Researcher: The target is an AraC-type arabinose-binding/dimerisation domain-containing protein from Rhizobium.

Target sequence: MFGPMREYLRIPIRVEVVRADEIISASGERWDSVPHWAVECYGHGQMVVAETGVTLFNGSEALRAQPGDFVVRDHKGAFSVYDQTAFDQSFMPAHSAEVYKLHAA

Starting nanobody, numbered sequentially: DVQLVESGGGLVQPGGSLRLSCAASGFTSSTLMLGWFRQAPGKEREFIGAIDVSSGRTWYAYSEKGRFTISRDNSKNTLYLQMNSLRPEDTAVYYCAAISSRPGSRRLQFYWGQGTLVTVSS

Here is the predicted structure of the unmutated complex.
């Protein structure tokens, strides 16, 4: 007799997302098109923006987002960077997460 | 091989100024930025500011607004940190860093100098 098989779904956690391309475009004085936290990072020297990419500093570590990449800020304020494929495999739109929570209940 | 050597540290009185230099060599096309960091006794290493190698644009940590200036000479082999209005709280070992891309990774590679000590004391 096998023991019980148990399957669970992980509760989704909301994150904030902006594409590197949007940040690069905004760096020419059009910052109203990106999330406020990105503007704050730029203004506080945590973010360096060039045509070739966006660099995000966290202490003695840094991440580089190339054009086409997604910059993700989690609920604790930590950053991560995903290419298109990894992003599609890891995240869903928040309204879909609302539906998912309702079905999980 | 990337080599970074800081110099110009020393003892300075509060309100004084000091210019640090970083002789840098061995860079490749993967080197994106050069930066200054510092580490006070008992604290973690802290970002001060950086310069993008390709564009020459500079960025600074908010806490150092207006007192510190990063520059790079026309030869592009020396990075400078001009520090003005120095305070005892600025006492630390100051590090130069080269920040480079890694193949297949979004995490950057840091190369550090040995550091130069700045002491601000009356």
């Amino acid at each position: 007799m096998f023991g019980p098989m148990r399957e669970y779904l992980r509760i989704p956690i909301r994150v904030e997302v902006v594409r590197a391309d949007e940040i690069i475009s905004a760096s020419g004085e059009r910052w109203d098109s990106v999330p406020h936290w990105a503007v704050e990072c730029y203004g506080h020297g945590q973010m360096v923006v060039a045509e070739t990419g966006v660099t995000l500093f966290n202490g003695s570590e840094a991440l580089r987002a190339q054009p086409g990449d997604f910059v993700v800020r989690d609920h604790k304020g930590a950053f991560s960077v995903y290419d298109q494929t990894a992003f599609d495999q890891s995240f869903m739109p928040a309204h879909s997460a609302e539906v998912y929570k309702l079905h999980a209940a | 091989d990337v080599q970074l050597v800081e110099s110009g540290g020393g003892l300075v009185q509060p309100g004084g100024s000091l210019r640090l230099s970083c002789a840098a060599s061995g860079f490749t096309s993967s080197t994106l930025m050069l930066g200054w960091f510092r580490q006070a006794p008992g604290k973690e290493r802290e970002f001060i500011g950086a310069i993008d190698v390709s564009s020459g644009r500079t960025w600074y940590a908010y806490s150092e607004k207006g007192r510190f200036t990063i520059s790079r000479d026309n030869s592009k082999n020396t990075l400078y940190l001009q520090m003005n209005s120095l305070r005892p709280e600025d006492t630390a070992v100051y590090y130069c860093a080269a920040i480079s891309s890694r193949p297949g990774s979004r995490r950057l590679q840091f190369y550090w100098g040995q550091g130069t000590l700045v002491t601000v004391s009356s």

Modeller: Every structure and binding outcome here is computed rather than measured.

Researcher: Evaluate the effect of R106W on affinity, with the starting binder as the reference.

Modeller: Predicted affinity falls sharply. Arg106, in the binder's CDR3, pairs its backbone with target Arg64, forms a salt bridge with target Asp69 and rests against target Val81. The tryptophan design has no reliable pose, so I can only infer that the large ring fits badly.

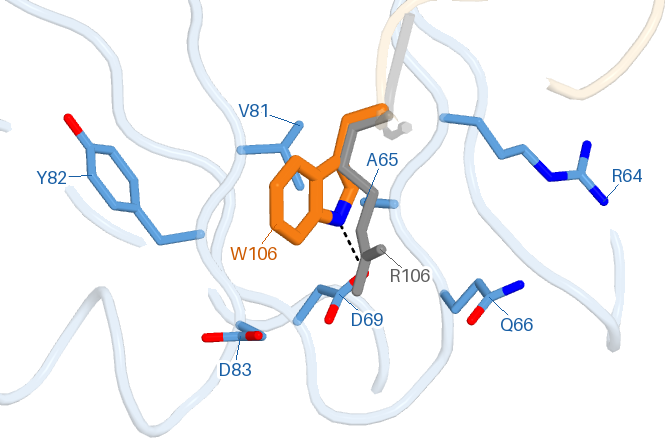
R106W is shown near target Arg64, Asp69 and Val81, with the old side chain gray, the new one orange and target residues blue. The close-ups each come from a single predicted structure, whose polar contacts are dashed; a bond that most other predictions lack is treated as absent in the text.

Researcher: Compared with the reference, does F110D improve binding?

Modeller: No, predicted binding declines greatly. Phe110 in CDR3 lies across target Ser60, Glu61 and Ala62, and with aspartate the binder cannot be placed confidently. The mutation removes a broad ring and may bring a repelling charge near target Glu61.

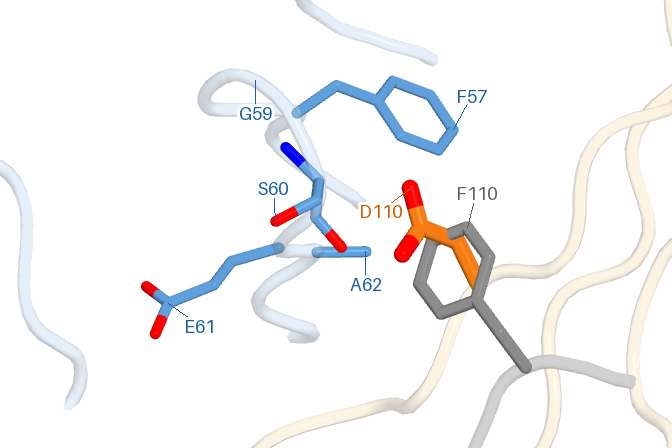
F110D is shown with target Ser60, Glu61 and Ala62.

Researcher: How does W59Y stack up against the reference?

Modeller: Ahead in predicted binding, so it becomes the reference. Trp59 in CDR2 touches target Val48 and Val49, while tyrosine touches target Val48 and Ala50. The smaller ring may sit more comfortably on this nonpolar patch, at least in this design.

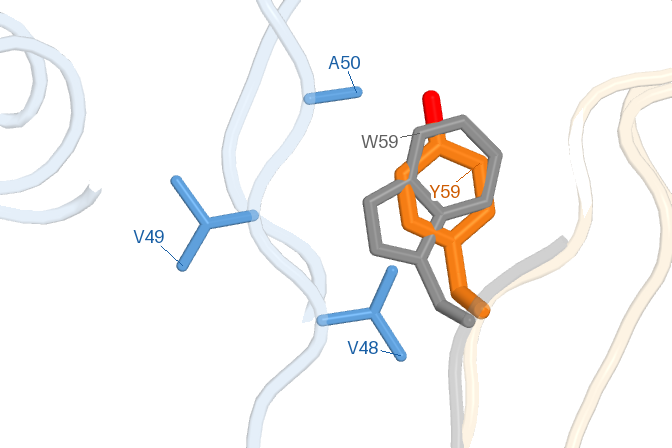
W59Y is shown by target Val48, Val49 and Ala50, with the old binder laid onto the new pose.

Researcher: What does L108F do to affinity?

Modeller: Predicted affinity drops steeply. Leu108 in CDR3 makes a backbone hydrogen bond with target Ala62 and nestles against that residue and target Arg64. Phenylalanine gives no dependable pose. It is still hydrophobic, but its ring may be the wrong shape where the backbones meet.

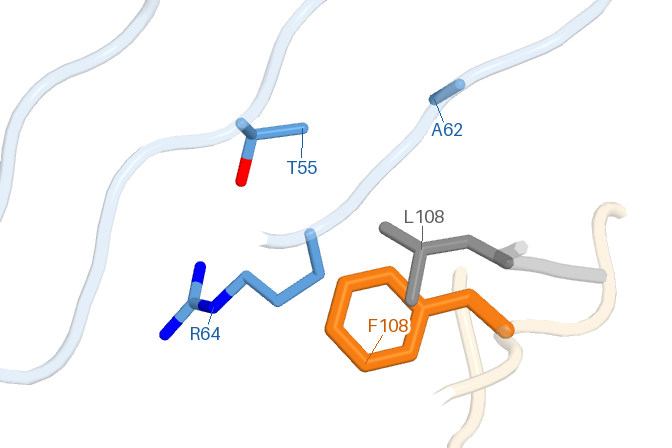
L108F is laid onto the earlier design's pose, near target Thr55, Ala62 and Arg64.

Researcher: Does R106H bind better than the reference?

Modeller: Yes, predicted binding improves, and the reference now carries W59Y and R106H. Histidine gives up the salt bridge to target Asp69 but keeps the backbone pairing with target Arg64 and the contact with target Val81. It adds a hydrogen bond to that arginine's backbone, which may outweigh the loss.

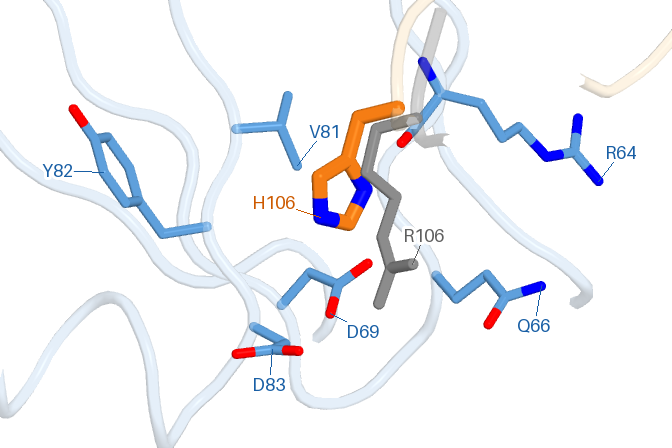
R106H is shown with target Arg64, Asp69 and Val81.

Researcher: Where does V53L stand against the reference?

Modeller: Roughly level in predicted binding, so binder Val53 stays. Neither side chain at this CDR2 position makes lasting contact with the target, which probably explains the indifference.

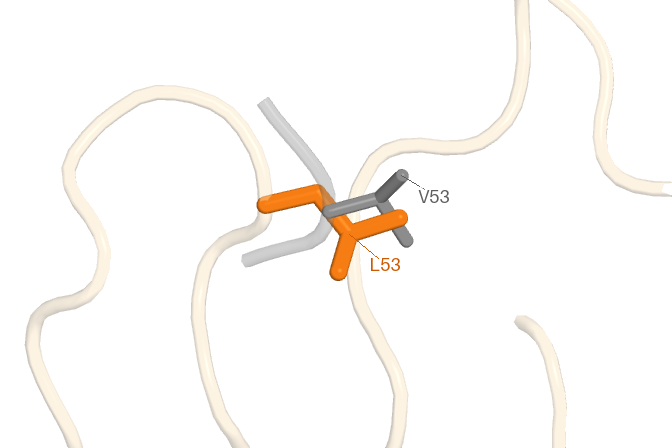
V53L is shown with no target residue close enough to draw.

Researcher: Evaluate the effect of Y59L on affinity.

Modeller: No discernible effect is predicted, and binder Tyr59 stays. Leucine reaches target Val48 and Ala50 just as tyrosine does, although binder Met33 loses touch with target Thr55. This patch seems to need neither a ring nor a hydroxyl.

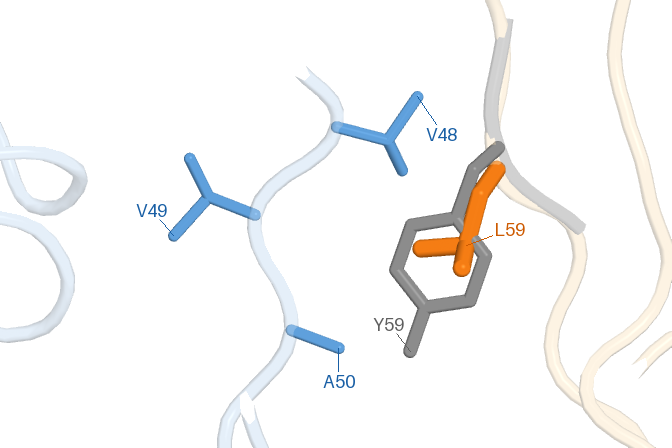
Y59L is shown with target Val48, Val49 and Ala50.

Researcher: Is binding improved over the reference with F110N?

Modeller: No, predicted binding declines. In the reference, binder Phe110 covers target Phe57, Ser60, Glu61 and Ala62. Asparagine trades that for a hydrogen bond to the backbone of target Ser60, and binder Arg57 gains a salt bridge with target Glu51. These polar gains apparently cannot replace the ring's packing.

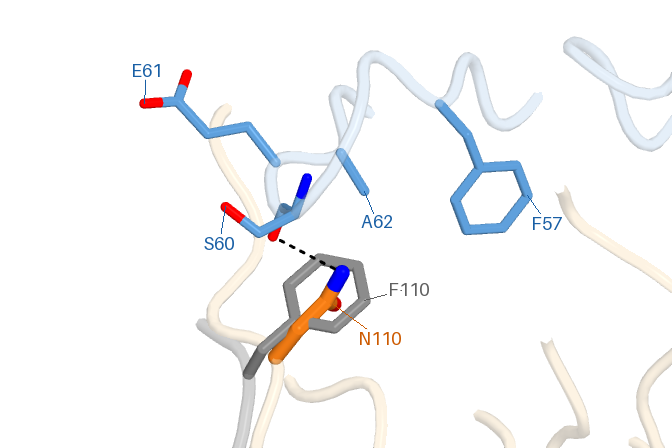
F110N is shown with target Phe57, Ser60, Glu61 and Ala62.

Researcher: How does H106V compare with the reference?

Modeller: Behind it in predicted binding. Valine preserves the backbone pairing with target Arg64 and still touches target Val81. Its side chain cannot make histidine's additional hydrogen bond, a likely reason for the decline.

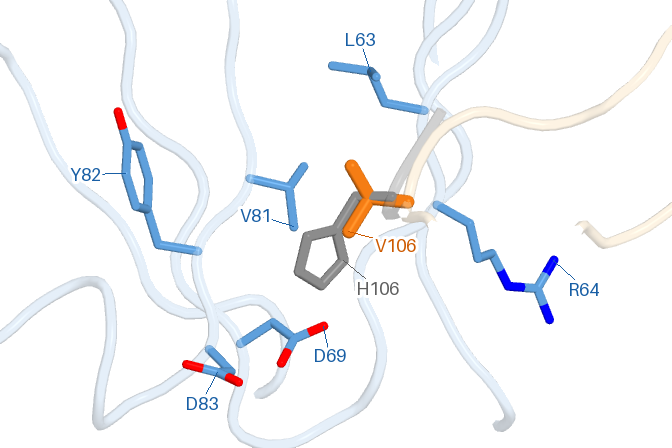
H106V is shown with target Arg64 and Val81.

Researcher: What effect does I99Q have on affinity?

Modeller: Predicted affinity decreases greatly. Ile99 in CDR3 leans on target Phe57, and the glutamine design has no trustworthy pose. A polar amide is probably a poor substitute for branched hydrocarbon against that ring.

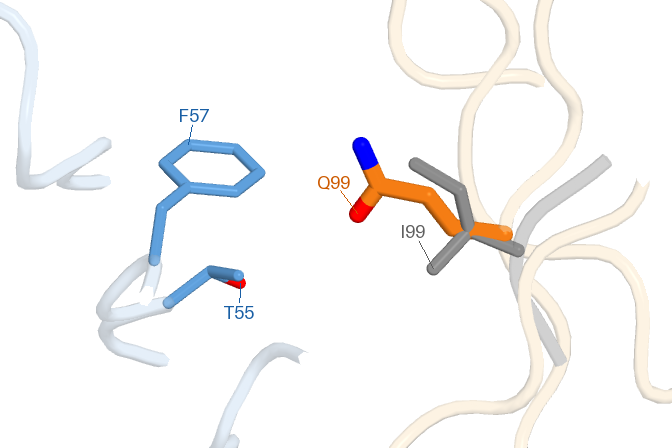
I99Q is shown with target Thr55 and Phe57.

Researcher: Does H106D improve on the reference?

Modeller: No, predicted binding is far weaker. Histidine engages target Arg64 and Val81, whereas aspartate leaves the binder's placement uncertain. A negative charge may be repelled by nearby target Asp69 and Asp83.

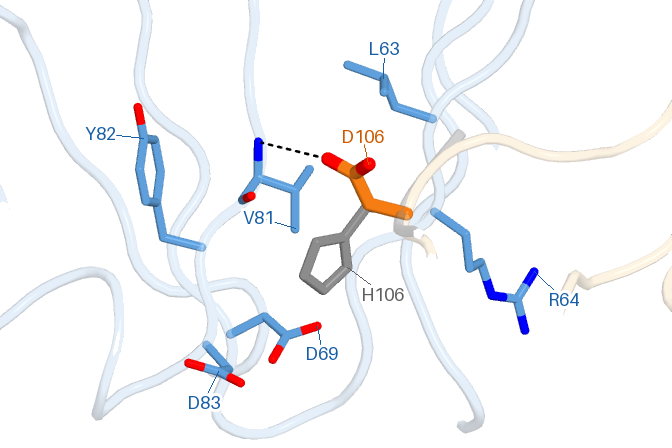
H106D is shown with target Arg64, Asp69, Val81 and Asp83.

Researcher: How does L108E stack up against the reference?

Modeller: Far behind in predicted binding, with no reliable pose to inspect. Glutamate might seem a partner for target Arg64, but leucine's nonpolar fit against that residue and target Ala62 appears to matter more. Together with L108F, this suggests that both shape and polarity count.

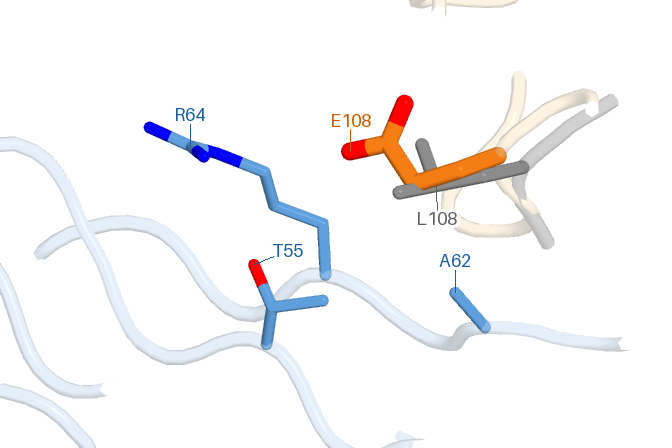
L108E is shown with target Thr55, Ala62 and Arg64.

Researcher: Evaluate the effect of I99E on affinity.

Modeller: Predicted affinity falls sharply. As with glutamine, no convincing arrangement emerges. Replacing isoleucine against target Phe57 would probably strip water from a charged group, which is costly.

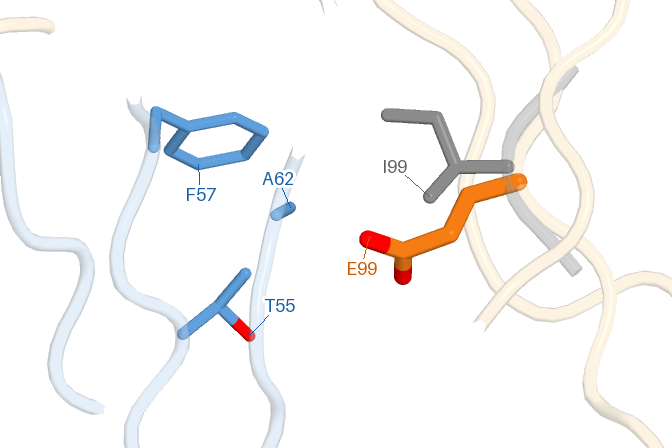
I99E is laid onto the earlier design's pose, near target Thr55, Phe57 and Ala62.

Researcher: Compared with the reference, does I99V bind better?

Modeller: No, predicted binding declines, though less than with the polar replacements. Valine makes no steady contact with the target, while binder Phe47 picks up target Gly45. Hydrophobicity alone seems insufficient, since isoleucine's extra carbon may be needed to reach target Phe57.

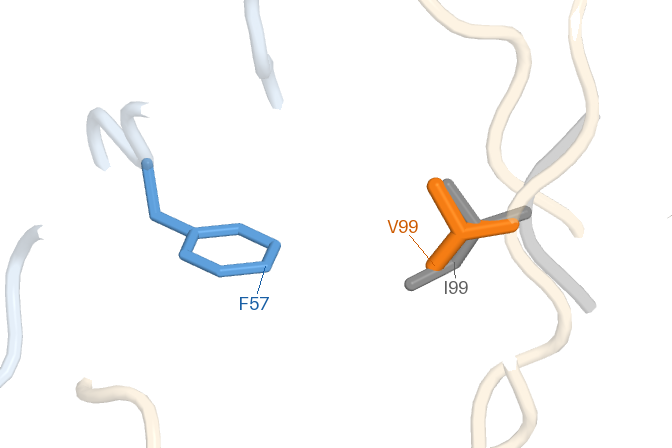
I99V is shown with target Phe57.

Researcher: Where does M33K stand against the reference?

Modeller: Far behind in predicted binding. Met33 in CDR1 touches target Thr55 in the reference, and the lysine design cannot be positioned with confidence. Lysine is similarly long and flexible, so its charge near target Val48 is the likelier problem.

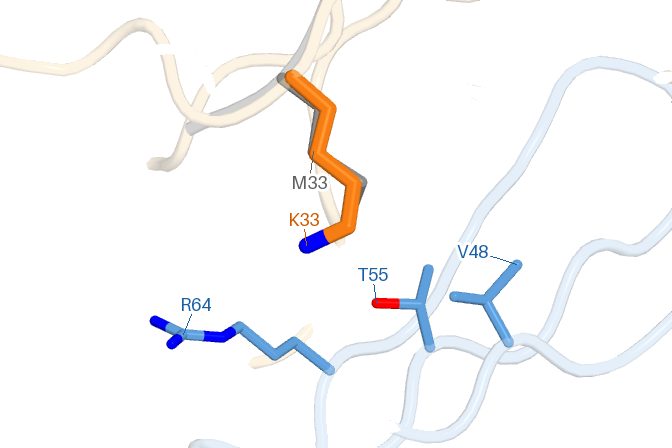
M33K is shown with target Val48, Thr55 and Arg64.

Researcher: What does M33F do to affinity?

Modeller: Predicted affinity increases, and M33F joins the reference. Where methionine touches only target Thr55, phenylalanine also reaches target Val48 and Phe57. Framework Tyr62 gains packing and a backbone hydrogen bond with target His44 as well. The rigid ring plausibly fills this largely nonpolar surface better.

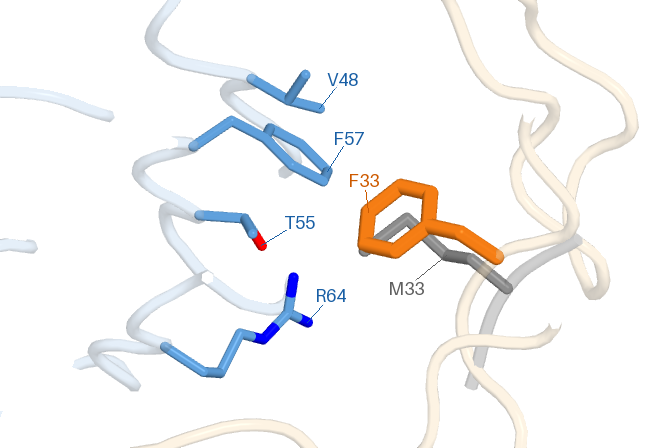
M33F is shown with target Val48, Thr55 and Phe57.

Researcher: Does Y59W improve binding over this reference?

Modeller: No, predicted binding is on a par, so tyrosine stays. Here it touches only target Val48, and tryptophan adds target Gly45 and Phe57. Losses elsewhere may cancel that gain, as binder Phe33, Arg45 and Phe47 part from target Val48, Ser60 and Phe57, respectively. Tyrosine's earlier advantage seems to depend on the rest of the binder.

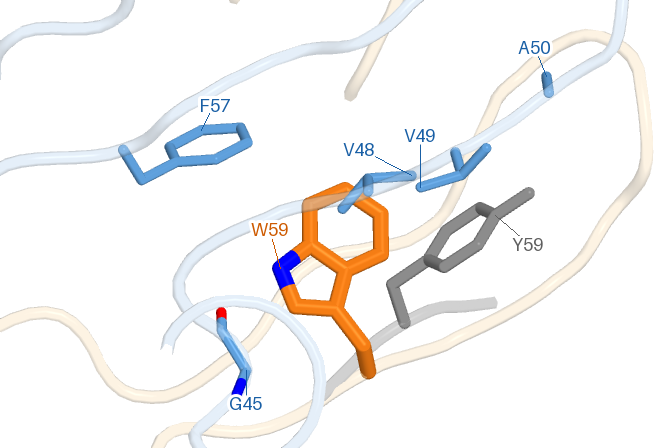
Y59W is shown with target Gly45, Val48 and Phe57.

Researcher: Which design is best overall?

Modeller: The one carrying M33F, W59Y and R106H. Its predicted binding is far better than the starting binder's, with moderate confidence in the modelled interface.

Its sequence is: DVQLVESGGGLVQPGGSLRLSCAASGFTSSTLFLGWFRQAPGKEREFIGAIDVSSGRTYYAYSEKGRFTISRDNSKNTLYLQMNSLRPEDTAVYYCAAISSRPGSHRLQFYWGQGTLVTVSS

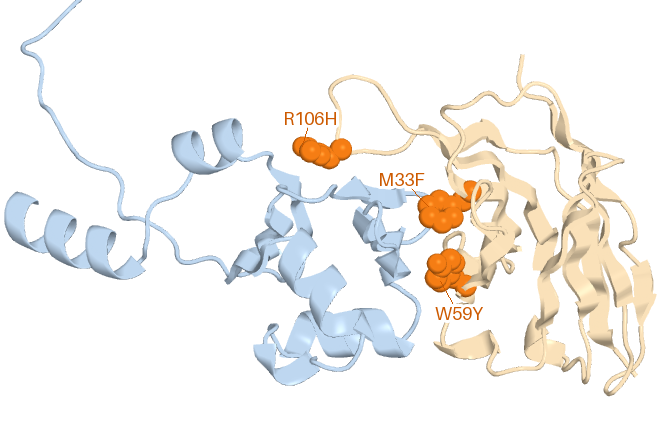
The whole final complex is shown with the target pale blue, the binder pale orange and side chains that differ from the start as orange spheres.

Researcher: What does this target want from a binder?

Modeller: The predictions favor a CDR3 that pairs its backbone with the target strand at Ala62 and Arg64. On the binder, that stretch does best with histidine at 106 for an added hydrogen bond, leucine at 108 for a close nonpolar fit and phenylalanine at 110 for broad packing.

They also favor hydrophobic cover over target Val48, Thr55 and Phe57, supplied by binder Phe33 and Ile99. Binder position 59 is more tolerant, accepting tyrosine, leucine or, depending on context, tryptophan. The salt bridge from binder Arg107 to target Glu61 and the framework contacts are modelled too, but no mutation tests them directly.

The predictions disfavor acidic residues at binder positions 99, 106, 108 and 110, lysine at 33 and amides at 99 or 110. They also argue against the bulk of tryptophan at 106 or phenylalanine at 108, and against valine at 99 or 106, where it gives up packing or a hydrogen bond.